Redesigning a nanobody against an SgcJ/EcaC family oxidoreductase

The target, an SgcJ/EcaC family oxidoreductase from Phenylobacterium sp.: MTQDIVRAVHAQWAAAFAKSDIEALVALHSTHALFLGSTPALRQGPDGVRAYFKALPPLDRPQAAFSEIVATPLGEDVINLAGIVTFTVGDHPPGRRRLSQVLVREDGVWRIAAHHVSPEN

The starting nanobody, numbered sequentially rather than by an antibody scheme: QVQLVESGGRLVQTGGSLRLSCAASGDLFNIVNIGWFRQAPGKEREFVAAIRWRGGKTYYADSVAGRFTISRDNAKNTVALQMNSLKPEDTAIYYCAAQDRNKPFYKYSYWGQGTQVTVSS

A model of the two together, with the target as the first chain:
């Protein structure tokens, strides 16, 4: 149950990232999202998430792979999770990042309310 | 080790055209993309267009696709942005930026000083 929800959200995120589909990425995030990506600025809400992805350089054959995910439900509508996301982009070195997220159910849909990636260390 | 100098920004009327130029110098061996970003007053910097330094593949933000054309003059190490059908929403400082293959994939590492484009009603 919990792992199936997380796997589905991560599959949609990876698919949207691979297509550079910014609106699909934004749609996976809560209206109250707090987003700390690979750059230092805190991004808030759908507009903040959109601004984050629009500021990235064009991504050549981008891929995101989620692994080592530990997820714990904190009630019926909240999932706390951590693990690894690995980014593969063109000729750049692969980037393993520590991932922390909170998923919330909004109007029957699971969305990312908190997102934080950091270097391994 | 890489320098970028923009030119060509000026005041134009809605519906007009303008060509920006970016002169690149220094050690260009590791450059992946050279592109254009823009920042309007009170807004975050956003991607406009980029061209892959080898092969010439081009990338455009949805907001400018079909109106703007990015190109490279290999003999002069310059990148041009032809901007047609300009709208007041295109008013911004336009920055040239370059991405280095040995730097993180999310980052353009070299930036020019910017050139102002103003589109009047």

Every structure and binding verdict here comes from computation, not experiment.

The first step is F105P/Y108S, in the binder's CDR3. F105 rests against the target's L59, F87, V89 and H92, and Y108 against its P57 and P58. Is this a predicted downgrade from the starting design?

No, it is a large upgrade and becomes the incumbent, the best design so far. P105 keeps V89 and H92, while S108 only grazes P57. The binder's Y106 now reaches target L59 and V89, and its framework F37 reaches P57. Shedding bulk may let the loop settle better, though neither change can be credited alone.

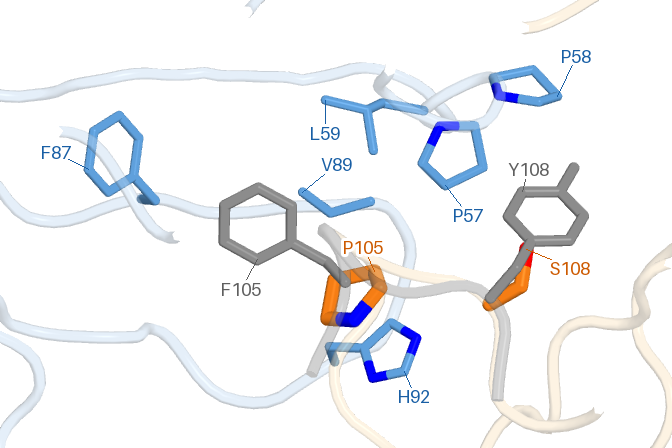
F105P/Y108S beside target P57, P58, L59, F87, V89 and H92, with old side chains gray, new ones orange and target residues blue. Only one of the repeated predictions is pictured each time, with dashes for its possible hydrogen bonds; the discussion ignores those that don't recur across predictions.

Next comes N33D/R52D/P105F. In the binder, CDR1's N33 brushes target P58, CDR2's R52 forms a salt bridge with D60, and P105 contacts V89 and H92. Should we expect a gain of binding?

No, predicted binding drops sharply, and no reliable complex emerges. Aspartate at 52 would set like charges against target D60, and restoring phenylalanine may undo part of the earlier gain.

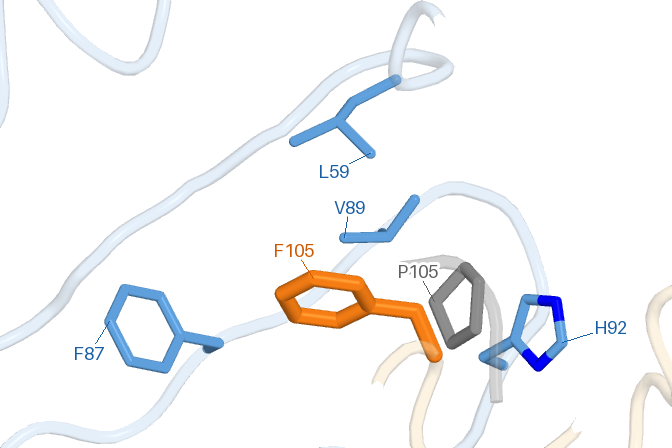
P105F with target L59, F87, V89 and H92.

P104D replaces a CDR3 proline that has no lasting contact with the target. Is predicted binding better, worse or the same?

Better, and D104 is carried forward. It makes no lasting contact either, so the contacts leave the gain unexplained. An effect on loop shape or charge is possible.

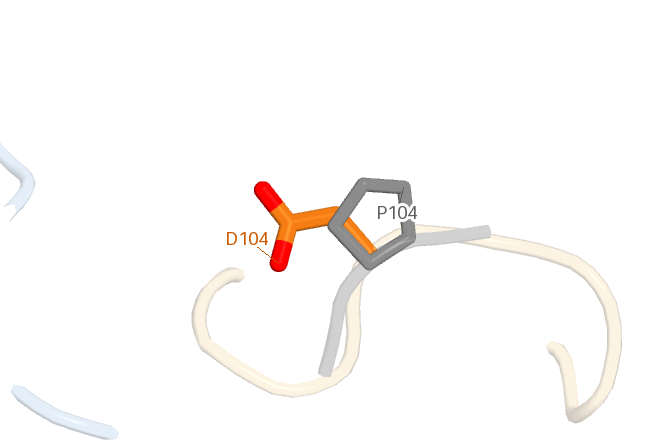
P104D, with no target residue near enough to draw.

K103H/P105L alters CDR3 where K103 skims the target's H92 and P105 lies against V89 and H92. Is the variant modelled as tighter or looser than the incumbent?

Much looser. H103 drifts out of contact, although L105 keeps both partners and the binder's Y106 adds target F87. Proline's backbone restraint may be missed, but histidine could share the blame.

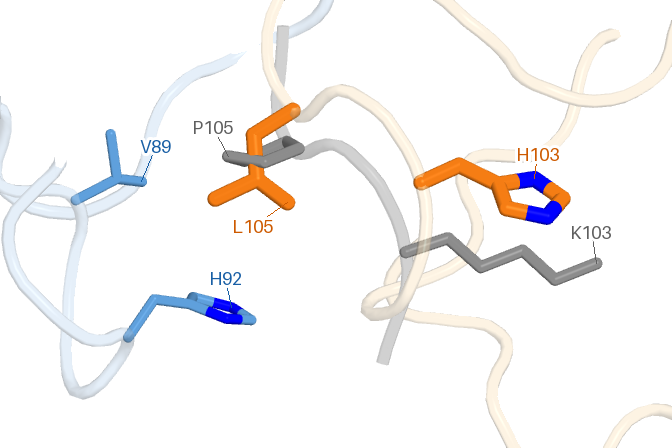
K103H/P105L with target V89 and H92.

R101L replaces a CDR3 arginine that makes a backbone hydrogen bond to the target's H92. Should it count as a predicted downgrade?

Yes. L101 keeps that bond and adds packing against target D91 and H92, while the binder's Y106 gains F87. The contacts do not account for the loss, and having more of them is evidently no guarantee.

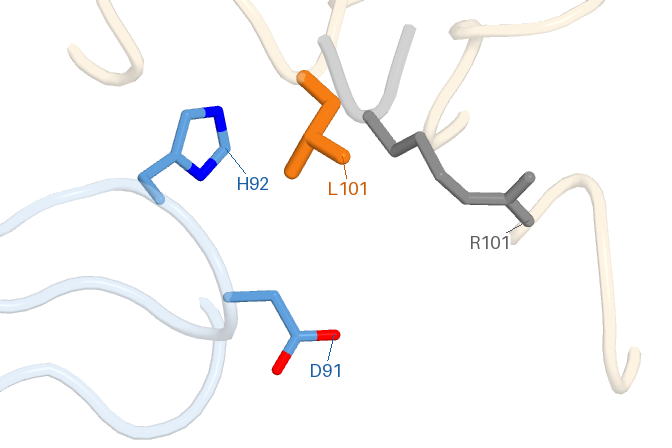
R101L with target D91 and H92.

Y59R/Y106F exchanges the binder's Y59, which lies on target P58 from CDR2, and Y106, which meets L59 and V89. Does it gain binding in the prediction?

No, it is neutral, and the incumbent stays. R59 still lies on P58, and F106 contacts the target's F17, S38, L56, L59, F87 and V89. This mostly hydrophobic pocket should suit a ring without a hydroxyl, but any benefit may be offset at 59.

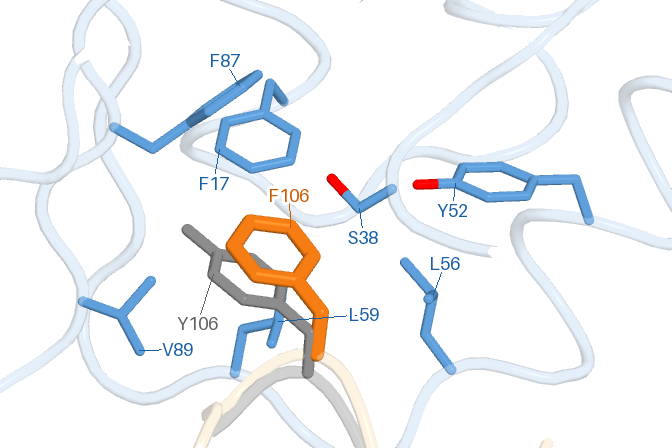
Y106F among target F17, S38, Y52, L56, L59, F87 and V89.

In R101Y/Y106F/S108G, the binder gives up R101, bonded to target H92, Y106, on L59 and V89, and S108, at the edge of P57. Is the computed result better, worse or the same?

Worse. Y101 retains the backbone bond, F106 occupies the pocket again, and G108 still grazes P57. Glycine may make CDR3 too flexible, though this step cannot single it out.

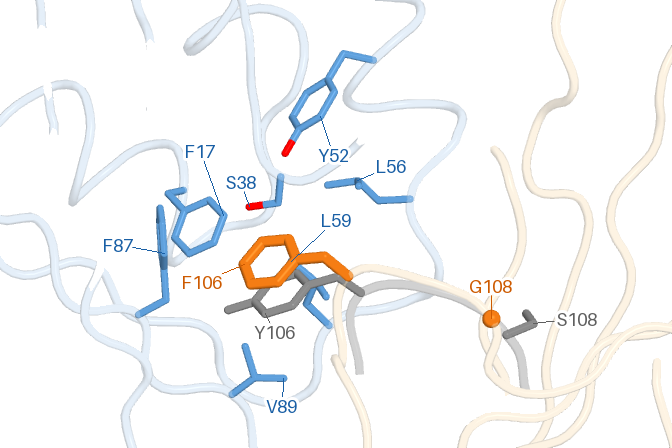
Y106F/S108G with target residues including F17, L56, P57's neighbour L59 in the same loop, F87 and V89.

A50L/P105R enlarges CDR2's A50, which sits against the target's P58, and replaces P105, against V89 and H92. Is the expected binding tighter or looser?

Far looser, with no trustworthy placement of the binder. Leucine may crowd P58, and a long, charged arginine seems a poor match for the surface at V89.

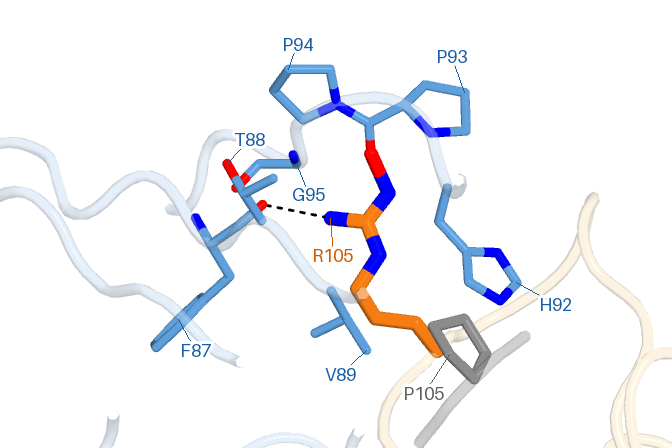
P105R near target F87, V89 and H92.

W53L/Y106W/S108T spans two binder loops. W53 in CDR2 has no stable target contact, Y106 meets target L59 and V89, and S108 brushes P57. Is this a downgrade in the model?

No, an upgrade, and all three changes join the incumbent. W106 leaves V89 and presses against the target's F17, S38, L56, L59 and F87, while L53 stays clear and T108 brushes P57. The larger ring plausibly fills the pocket better, but its contribution is not isolated.

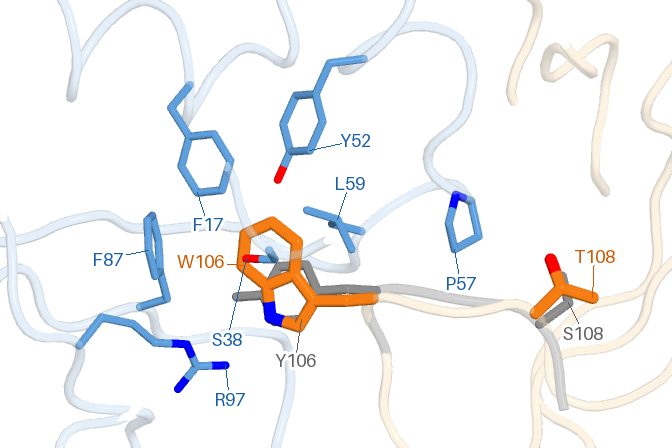
Y106W/S108T with target F17, S38, Y52, P57, L59, F87 and R97.

K103L removes a CDR3 charge from a position in glancing contact with target H92. Should we expect binding to gain?

No, the prediction is neutral, so K103 stays. Leucine is just as peripheral, which suggests that the lysine's charge matters little.

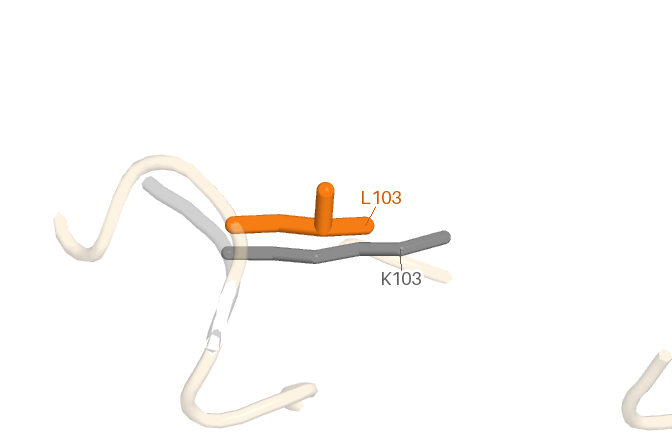
K103L, with no target residue within drawing range.

A50I/K107R/T108S changes the binder's A50, against target P58, and CDR3's K107 and T108, both at the fringe of P57. Does it come out better, worse or the same in the prediction?

Worse. I50 keeps P58, S108 still grazes P57, and R107 hydrogen bonds to the backbone of target S38, but the binder's F37 loses L56. Extra bulk at 50 may nudge the framework away from that target loop.

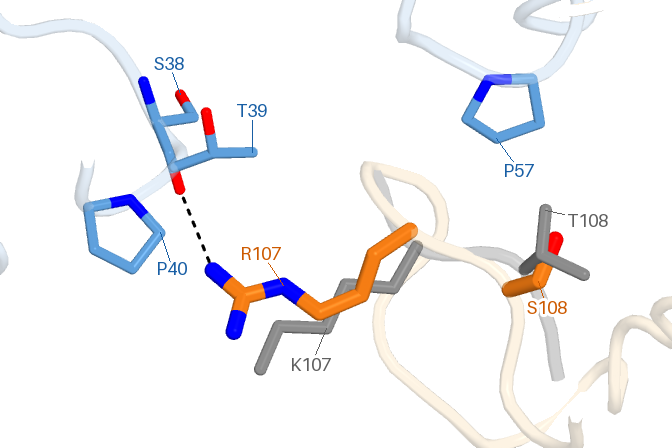
K107R/T108S with target S38, T39, P40 and P57.

N33L/K103Q/W106I replaces the binder's N33 and K103, which skim target P58 and H92 respectively, and W106, seated in the pocket by F17 and F87. Is it predicted to be tighter or looser?

Looser. L33 packs against P58, Q103 still skims H92, and the binder's D104 gains a salt bridge to target R97. However, I106 holds only L59, and the binder's R52 loses its bridge to D60. An underfilled pocket is a likely contributor.

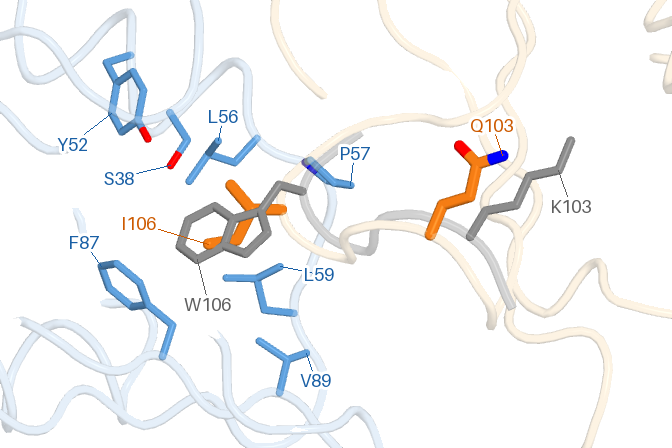
K103Q/W106I with target S38, Y52, L56, P57, L59, F87 and V89.

R101Y on its own replaces the binder arginine that has a backbone bond to target H92. Is that a computed downgrade?

No, essentially a lateral move, and R101 stays. Y101 merely brushes H92, so the bond looks dispensable here. Why tyrosine is tolerated when leucine was not remains unclear.

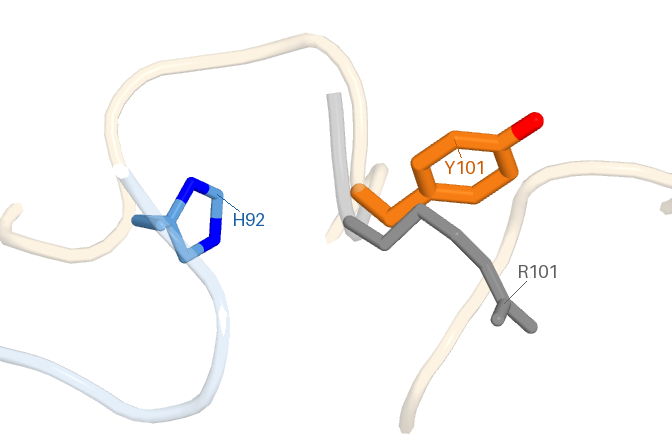
R101Y beside target H92.

A50W puts a large ring in place of the binder's small alanine against target P58. Does it gain predicted binding?

No, it loses binding, even though W50 reaches both P57 and P58. The target's proline pair probably needs the room that alanine leaves.

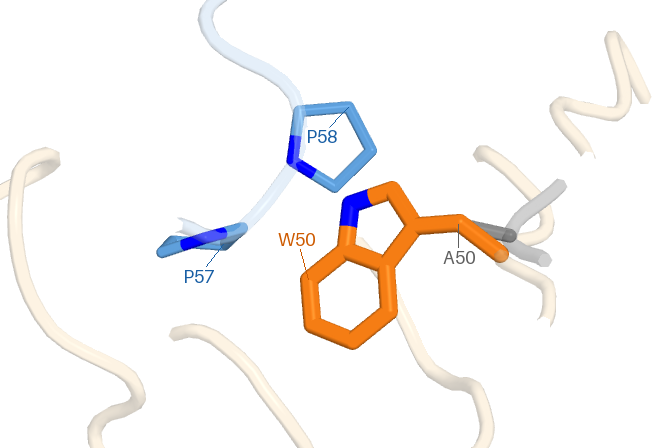
A50W with target P57 and P58.

N33D/Y59V changes two binder residues near target P58, with N33 grazing it and Y59 lying against it. Is the modelled binding better, worse or the same?

About the same, so the incumbent stands. Neither new residue keeps a lasting contact, suggesting that both positions are secondary and that N33D was not the main trouble in the second step.

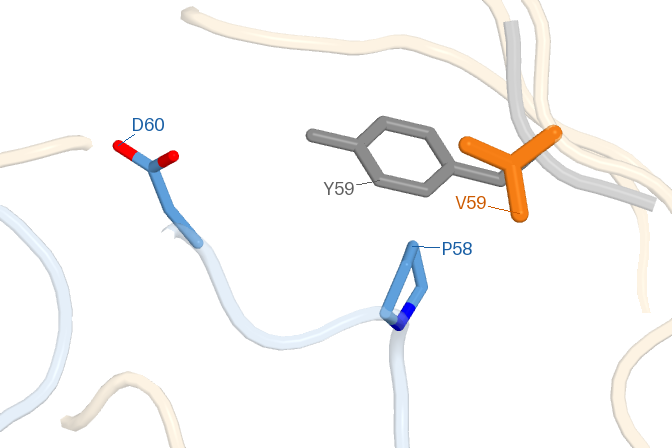
Y59V with target P58 and D60.

A50V/W106F enlarges the binder's A50, on target P58, and shrinks W106, on F17, S38, L56, L59 and F87. Should we expect a tighter or a looser binder?

A much looser one. Both new residues keep the same partners, and the binder's R52 adds packing on target D60, but its framework E46 loses K54. Crowding at 50 and a less full pocket could both contribute.

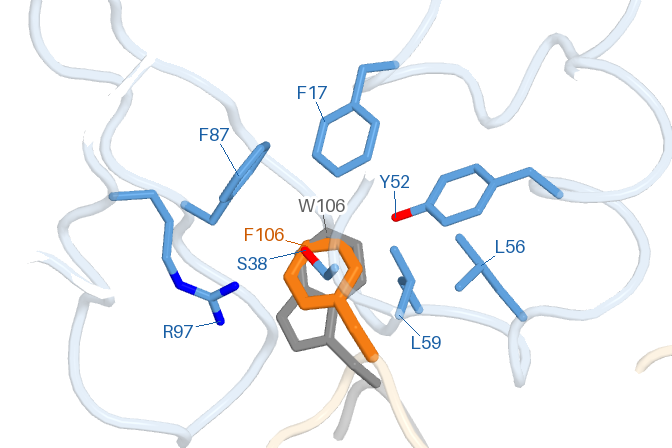
W106F with target F17, S38, Y52, L56, L59, F87 and R97.

The best design overall comes from the ninth step. It carries W53L/P104D/F105P/Y106W/Y108T and is predicted to bind far better than the start: QVQLVESGGRLVQTGGSLRLSCAASGDLFNIVNIGWFRQAPGKEREFVAAIRLRGGKTYYADSVAGRFTISRDNAKNTVALQMNSLKPEDTAIYYCAAQDRNKDPWKTSYWGQGTQVTVSS

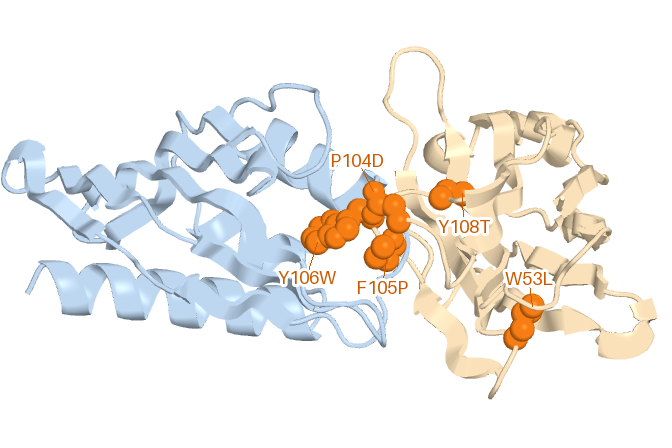
The final complex, with the target pale blue, the binder pale orange and the side chains that differ from the start as orange spheres.

What does this target want from a binder? The predictions favor a large aromatic at binder position 106, with tryptophan in the best design, for the pocket formed by target F17, S38, L56, L59 and F87. Beside it they favor proline at 105, against V89 and H92, along with aspartate at 104 and a small threonine or serine at 108.

The target's stretch from K54 to P58 is cradled by the binder's F37, E46, F47, A50 and Q99, with F47 making a backbone hydrogen bond to K54. Salt bridges join binder R52 to target D60 and binder E44 to target R43, so those charges seem worth keeping. Binder positions 33, 59 and 103 appear more forgiving.

The predictions discourage enlarging A50 or replacing P105, since every variant that did so fared worse, although only A50W was tested alone. They also disfavor leucine at 101 and, less certainly, an acid at 52, isoleucine at 106 and glycine at 108.